Sequence variants of a minibinder against a DUF1801 protein

The target is a DUF1801 domain-containing protein from Alphaproteobacteria.

Target sequence: MVEGPGLTPVEYLDRFFDELRAEVRANPKLAARLVKALGGNVVFENETKMEIANPYALATGPKAKFLSVFGAMKLGDIKKVLKENNLATRVDMNGKSADQLIEMMYNRAAMKVQERKSSF

Starting binder sequence: MSILEKALKILKLILSLEDGDGVIVIDNVWVDIYKENGKIYLALNRIKKKGDKKEKKEAYVDFNFNPSNPFDAFLIIAIAYAYVQDLDDDQ

Folding the sequences together gives this model.
């Protein structure tokens, strides 16, 4: 990638800290280790009171609602829903964006719901 | 304001406080401060609601503050604030 006209020292630092910030947010264990190395202590807590979305139930309703519910989720959580509901393997999910995974989730959940109706 | 500028604002309050309690709210992150004999305790929290989800992110931090070298405290605050704020959902 060709860099544009020169960045100021502040702009370089801002870019670096944006990347570091993203890593710290994604990895609380690393963040806690960094705080310890700096001479402090930290305990991170994350309380999530989500009703876990059921892709089979949502696939029977409007597609737009399905996309809205899962579109609000982080990539890792989308992957977890796919695995926990037996809708995709790790190989199926490799290299796909969140949008691609949501489309795959919808199509597979809708297909499985239709198969059950058609069987009996 | 960048995460570093927000951390600096919190640090400046810590420097100006007498021993005891302090509070600052920055971008919906509540920062409770307790200062005692050079020891600093921070409790940062934010509650986010998006769709059917409610997340509460919290950080409970303590460190000894060295006014002659505030860099370590500055970075500790920045790390804790960055975790609690989670800017991806606010942009």
């Amino acid at each position: 990638m060709v860099e544009g006209p020169g960045l100021t020292p502040v702009e370089y630092l801002d870019r670096f800290f944006d990347e570091l910030r993203a890593e710290v947010r994604a990895n609380p264990k690393l963040a806690a280790r960094l705080v310890k190395a700096l001479g402090g202590n930290v305990v991170f807590e994350n309380e999530t009171k989500m009703e876990i979305a059921n892709p089979y139930a949502l696939a029977t309703g409007p597609k737009a609602k399905f996309l809205s519910v899962f579109g609000a989720m982080k990539l890792g959580d989308i992957k977890k829903v796919l695995k926990e509901n037996n809708l995709a393997t790790r190989v199926d999910m490799n290299g796909k964006s969140a949008d691609q995974l949501i489309e795959m989730m919808y199509n597979r959940a809708a297909m499985k719901v239709q198969e059950r109706k058609s069987s009996f | 304001m960048s995460i570093l500028e927000k951390a600096l604002k919190i640090l400046k309050l810590i420097l100006s406080l007498e021993d005891g309690d302090g509070v600052i709210v920055i971008d919906n992150v509540w920062v409770d401060i307790y200062k005692e004999n050079g020891k600093i305790y921070l409790a940062l929290n934010r509650i986010k609601k998006k769709g059917d989800k409610k997340e509460k992110k919290e950080a409970y931090v303590d460190f000894n503050f060295n006014p002659s070298n505030p860099f370590d405290a500055f970075l500790i605050i920045a790390i804790a604030y960055a975790y609690v704020q989670d800017l991806d959902d606010d942009q």

All structures and binding effects here are computed rather than measured, so they may be mistaken.

The first candidate is p.Ile3Phe + p.Lys57Tyr, in the binder's first helix and fourth strand. The starting binder has no reliable placement on the target, so neither old residue has assignable contacts. The candidate is predicted to bind much better and becomes the working design. Binder Phe3 rests against target Arg21, and binder Tyr57 against target Arg25 and Asn46. Aromatic rings offer broad surfaces that suit arginine, a plausible reason for the gain, though the two contributions cannot be separated.

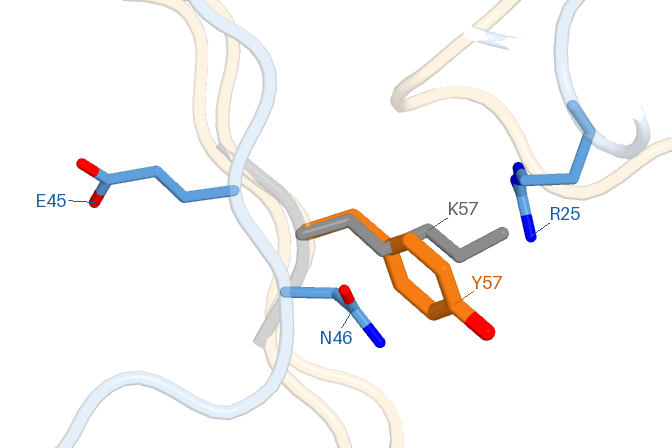
Binder p.Lys57Tyr, with the old side chain in gray, the new one in orange, and target Arg25, Glu45 and Asn46 in blue. In every panel, a dashed line is a polar contact in that particular model; the text counts only contacts that most of the models share.

Next comes p.Tyr60Gln + p.Val84Tyr. In the binder's fourth strand, Tyr60 makes a backbone hydrogen bond with target Val43 and lies against target Glu45, while Val84, in the second helix, grazes target Arg25. Predicted binding is much weaker, and no dependable complex emerges. The cause could be the ring removed from the strand, the bulk added to the helix, or both.

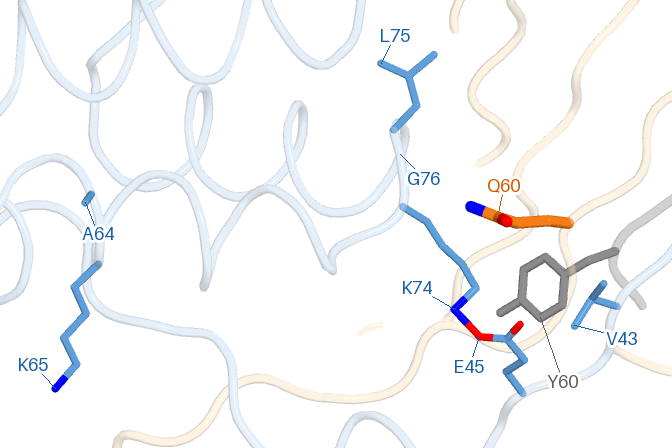
Binder p.Tyr60Gln with target residues including Val43, Glu45, Ala64 and Lys65.

In p.Leu42Phe + p.Tyr83Ala, the binder's third-strand leucine has no consistent target contact. Its second-helix tyrosine touches target Val24, Arg25, Pro28, Phe44 and Glu45, and hydrogen-bonds through its backbone to that arginine. The pair is predicted to be strongly deleterious, leaving the binding mode uncertain. Alanine probably leaves much of that patch uncovered, although a larger residue at position 42 might also disturb the binder's fold.

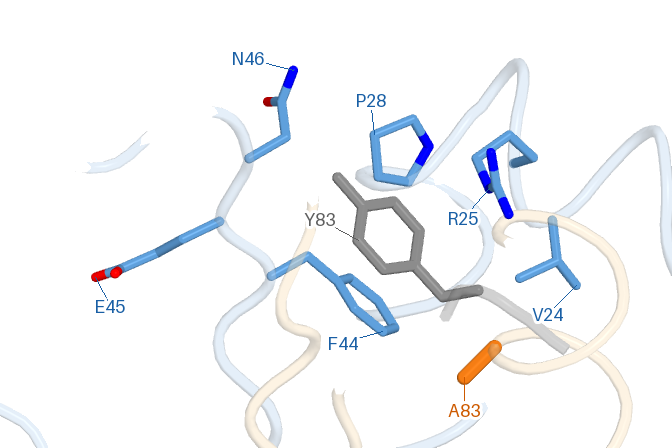
Binder p.Tyr83Ala with target Val24, Arg25, Pro28, Phe44, Glu45 and Asn46.

The candidate p.Phe3Tyr + p.Tyr57Lys changes the binder ring beside target Arg21 and the one beside target Arg25 and Asn46. It is predicted to bind much worse and cannot be placed reliably. Restoring lysine puts a positive charge near target Arg25, where repulsion is plausible, but the added hydroxyl at binder position 3 may carry its own cost.

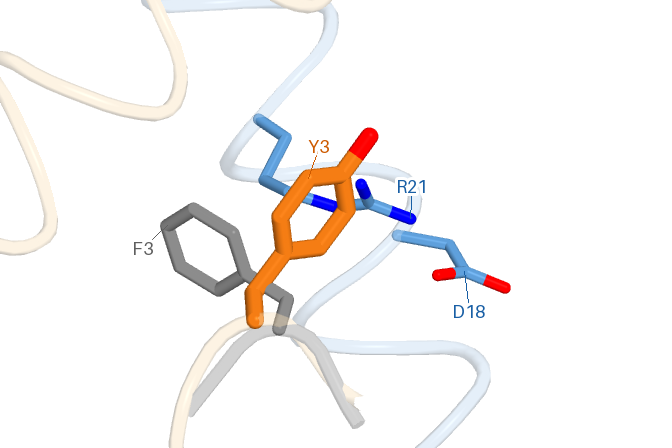
Binder p.Phe3Tyr beside target Asp18 and Arg21.

Both positions in p.Glu58Gly + p.Gln85Glu hydrogen-bond through their backbones. Binder Glu58, in the fourth strand, pairs with target Glu45, bringing like charges close, and binder Gln85, in a loop, bonds to target Arg25. The change is predicted to be roughly neutral and is not carried forward. Both backbone bonds survive as the binder shifts. Its new Glu85 forms a salt bridge with target Arg21, while its Asp90 loses one to the same residue, so gains and losses may cancel.

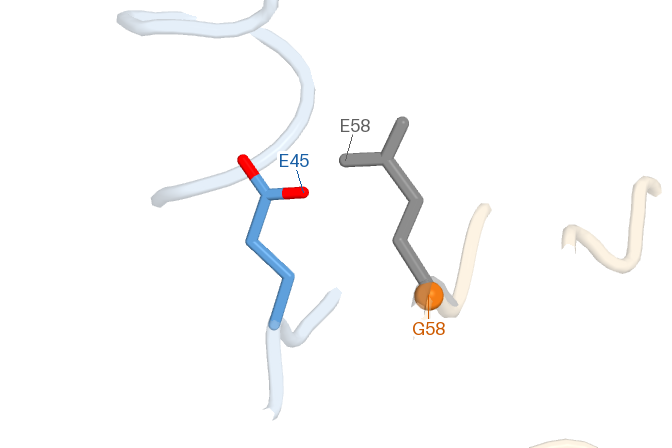
Binder p.Glu58Gly opposite target Glu45.

With p.Leu42Phe + p.Glu58Asn, the binder leucine that lacks a steady target partner changes alongside the glutamate facing target Glu45. The result is computed to be highly unfavorable, with no trustworthy interface to inspect. Both candidates containing Phe42 fare badly, which suggests a packing problem within the binder, but neither tests it alone.

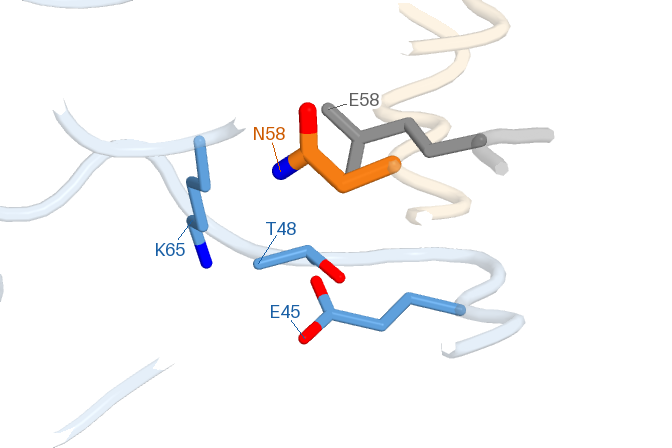
Binder p.Glu58Asn with target Glu45, Thr48 and Lys65.

The single mutation p.Tyr83Arg replaces the second-helix ring that covers target Val24, Arg25, Pro28, Phe44 and Glu45. Predicted binding is stronger, and this becomes the working design. Binder Arg83 hydrogen-bonds to the backbones of target Val24 and Arg25 and lies along target Arg25, Pro28, Ala31 and Phe44. A target helix ends here, and the exposed carbonyls at such an end likely suit a long, positively charged hydrogen-bond donor. Elsewhere, binder Ser2 and Leu4 pick up target Asp14, and binder Ile79 reaches target Leu34, while binder Tyr57, Ala82 and Asp90 give up some packing.

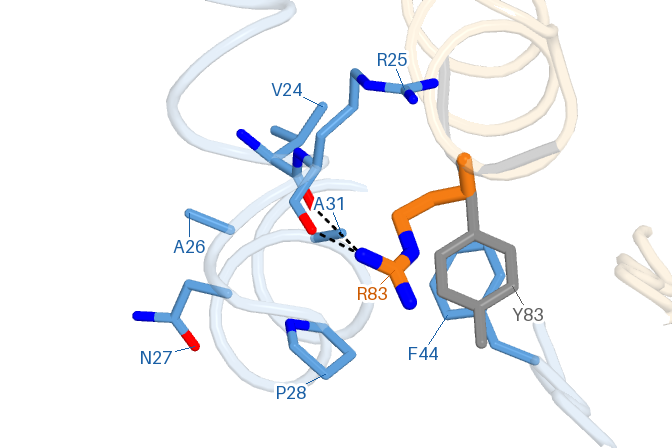
Binder p.Tyr83Arg with target Val24 through Pro28, Ala31 and Phe44.

The pair p.Glu55Ser + p.Ile76Leu alters a fourth-strand residue touching target Thr48 and a second-helix residue nestled against target Val35 and Leu38. This candidate is predicted to bind much worse, and its position on the target is unresolved. Leucine is about as hydrophobic as isoleucine but branches differently, so it may fit this patch poorly. Shortening binder Glu55 could also contribute.

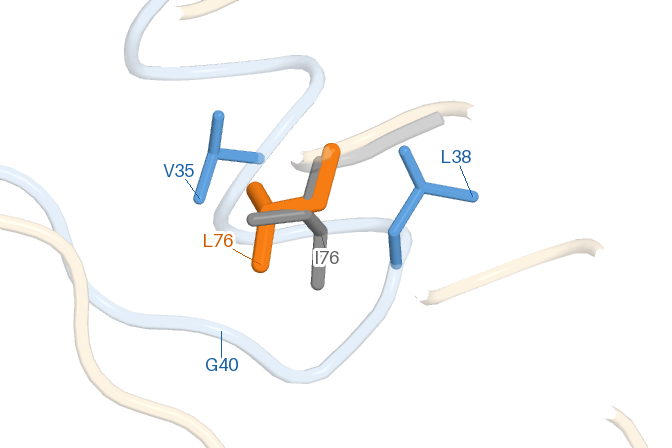
Binder p.Ile76Leu with target Val35, Leu38 and Gly40.

In p.Asp52Leu + p.Asp72Val, two binder aspartates become hydrophobic. The first, in a loop, shares a backbone hydrogen bond with target Glu51, and the other, in the second helix, lightly brushes target Leu38. The combination is predicted to be strongly deleterious and yields no reliable complex. The old contacts do not explain so large an effect, though aspartate often stabilizes turns and helix starts.

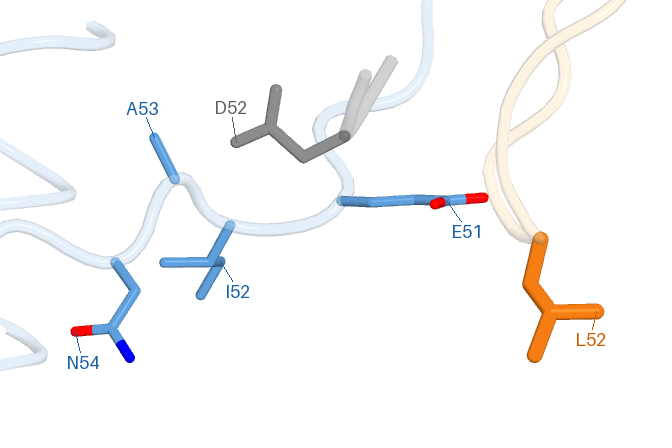
Binder p.Asp52Leu with target Glu51, Ile52, Ala53 and Asn54.

The mutation p.Ala59Asp changes a small fourth-strand side chain that sits against target Phe44. Predicted binding is much weaker, with no well-defined bound arrangement. A carboxylate pressed against a nonpolar ring would shed water without gaining a polar partner, which probably explains the penalty. The extra size may matter too.

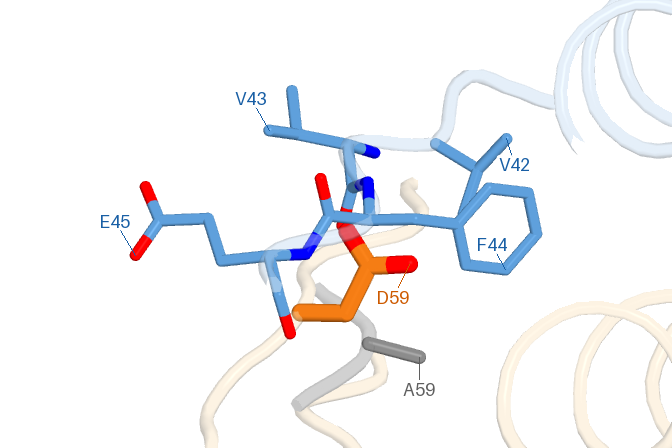
Binder p.Ala59Asp with target Val42, Val43, Phe44 and Glu45.

Next is p.Phe3Ile + p.Leu87Gln. In the working design, Phe3 contacts target Phe17 and Arg21, and the binder's loop residue Leu87 leans on target Arg21 and Arg25. The pair is computed to be highly unfavorable, and new contacts cannot be assigned. Both mutations reduce the nonpolar surface available to target Arg21, so either could be responsible.

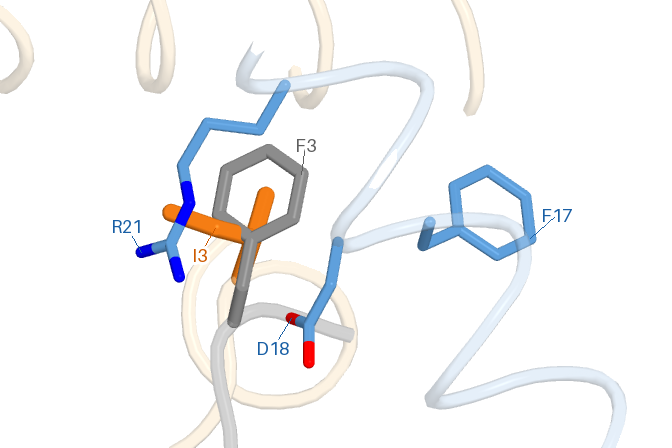
Binder p.Phe3Ile with target Phe17, Asp18 and Arg21.

On its own, p.Phe3Asp puts a short acidic side chain in place of the ring that meets target Phe17 and Arg21. It is predicted to bind much worse, without settling into a credible complex. Although aspartate could in principle pair with the arginine, it offers the target's phenylalanine little to pack against and may be repelled by nearby target Asp18.

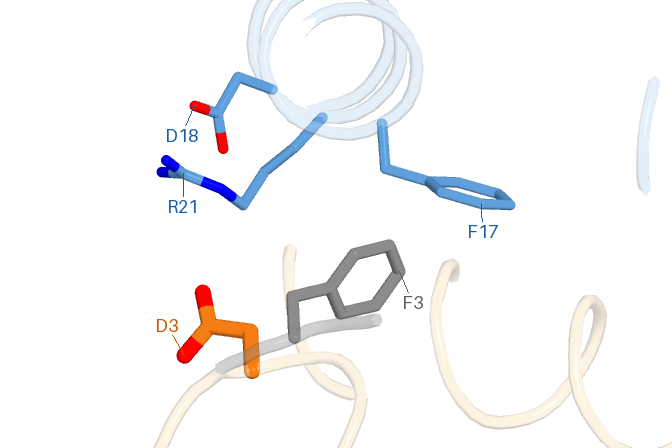
Binder p.Phe3Asp with target Phe17, Asp18 and Arg21.

The candidate p.Asp52Thr + p.Arg83Pro changes the binder loop residue paired with target Glu51 and the arginine bonded to the backbones of target Val24 and Arg25. Predicted binding is far weaker, and the bound geometry is uncertain. Proline cannot supply arginine's hydrogen bonds and tends to disrupt helices, making it a likely cause, though the loop mutation is not ruled out.

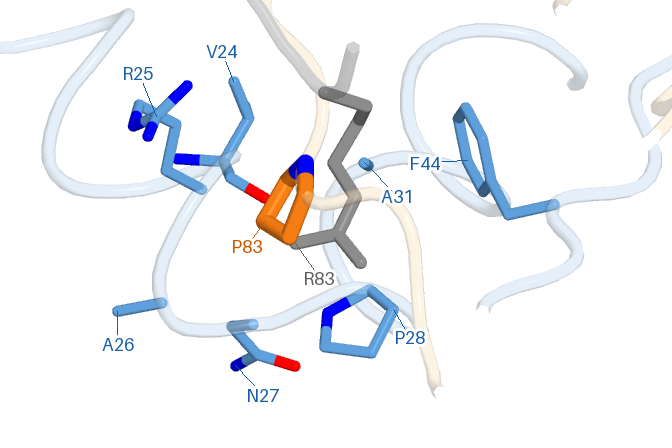
Binder p.Arg83Pro with target Val24 through Pro28, Ala31 and Phe44.

Two binder aromatics change in p.Tyr60Arg + p.Phe74Tyr. The strand tyrosine pairs with target Val43 and touches target Glu45, while the second-helix phenylalanine meets target Phe17. Together the mutations are predicted to be strongly deleterious. Binder Arg60 keeps the backbone bond but loses the packing, and binder Tyr74 has no lasting target contact. The bond from binder Ser2 to target Asp14 also disappears, although binder Arg83 gains packing against target Val24. Backbone pairing apparently cannot make up for poorer side-chain fit.

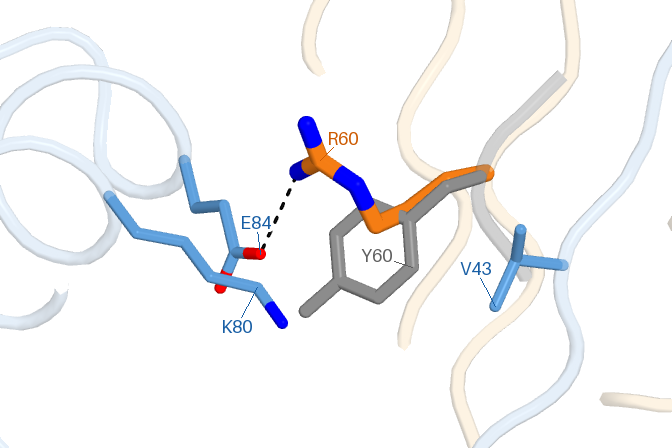
Binder p.Tyr60Arg with target Val43, Lys80 and Glu84.

With p.Phe3Leu, the first-helix ring against target Phe17 and Arg21 becomes an aliphatic side chain. This is computed to be highly unfavorable. Binder Leu3 still reaches target Phe17 but no longer Arg21, and the binder shifts, losing its Ser2 and Leu4 contacts with target Asp14 and its Asp52 bond to target Glu51. Hydrophobicity alone seems insufficient here, and a flat ring that spans both target residues probably helps hold the helix in place.

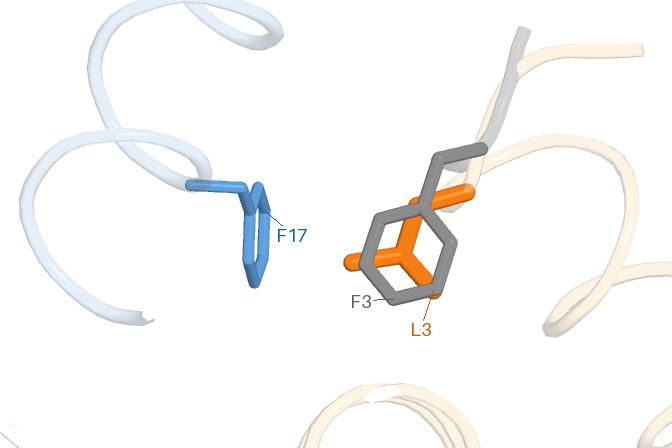
Binder p.Phe3Leu beside target Phe17.

In p.Glu58Ser + p.Phe74Leu, the binder changes at the glutamate paired with target Glu45 and the ring contacting target Phe17. The candidate is predicted to bind better and becomes the working design. Its Ser58 keeps the backbone bond without the charge clash, and its Leu74 still touches target Phe17. Binder Asp32 and Tyr34 gain hydrogen bonds to target Ser68 and Leu67, respectively. Meanwhile binder Asp52, Lys54 and Glu55 lose contacts, and binder Asp21 approaches the like-charged target Asp99. Relief of repulsion at position 58 may help, but the glycine and asparagine candidates also remove that charge without a net gain, and neither mutation here is tested alone.

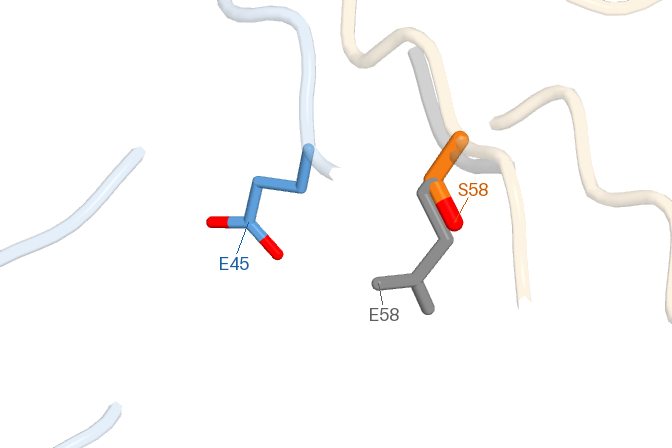
Binder p.Glu58Ser opposite target Glu45.

The pair p.Leu42Glu + p.Ala43Gly lies in the binder's third strand, where both old residues just reach target Ala64 and the alanine also skims target Ser68. Predicted binding is much weaker, with no reliable placement. Such light contacts hardly explain the loss. A new charge beside a flexible glycine may instead destabilize the binder's sheet.

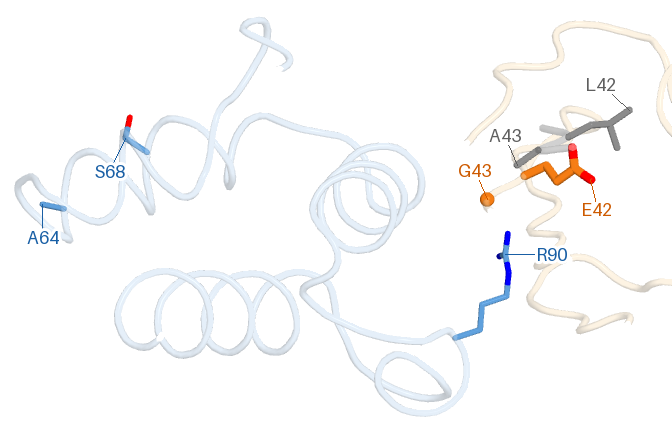
Binder p.Leu42Glu + p.Ala43Gly with target Ala64, Ser68 and Arg90.

The best design of the series carries p.Ile3Phe + p.Lys57Tyr + p.Glu58Ser + p.Phe74Leu + p.Tyr83Arg. It is predicted to bind much better than the start, with a confidently modelled interface.

Final binder sequence: MSFLEKALKILKLILSLEDGDGVIVIDNVWVDIYKENGKIYLALNRIKKKGDKKEKYSAYVDFNFNPSNPFDALLIIAIAYARVQDLDDDQ

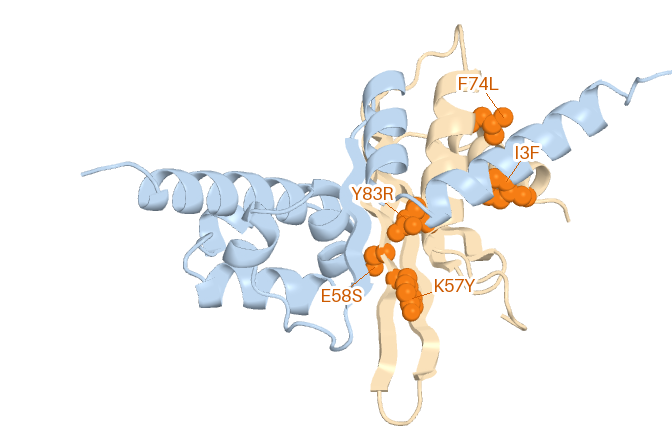
The whole final complex, with the target in pale blue, the binder in pale orange, and side chains that differ from the start as orange spheres.

The predictions favor a binder that covers the target's hydrophobic helical surface while pairing with its exposed strand. Binder Phe71, Leu74, Leu75 and Ala78 gather around target Phe17, and binder Ile76 and Ile79 extend the nonpolar cover around target Val35. Single mutations give the clearest guidance: phenylalanine over leucine or aspartate at binder position 3, spanning target Phe17 and Arg21; arginine over tyrosine at 83, bonding to the end of a target helix; and small, nonpolar alanine over aspartate at 59, against target Phe44.

Along the strand, binder positions 56, 58, 60 and 62 make backbone bonds with target Glu47, Glu45, Val43 and Asn41, respectively. Paired mutations more tentatively favor tyrosines at binder positions 57 and 60, serine at 58, leucine at 74, isoleucine at 76, and leucine at 87 against the target's arginines. The predictions argue against placing charges on the nonpolar patches, trimming side chains that cover broad surfaces, or putting proline in the contact helix. They also suggest caution at binder Leu42, which makes little target contact but may support the fold.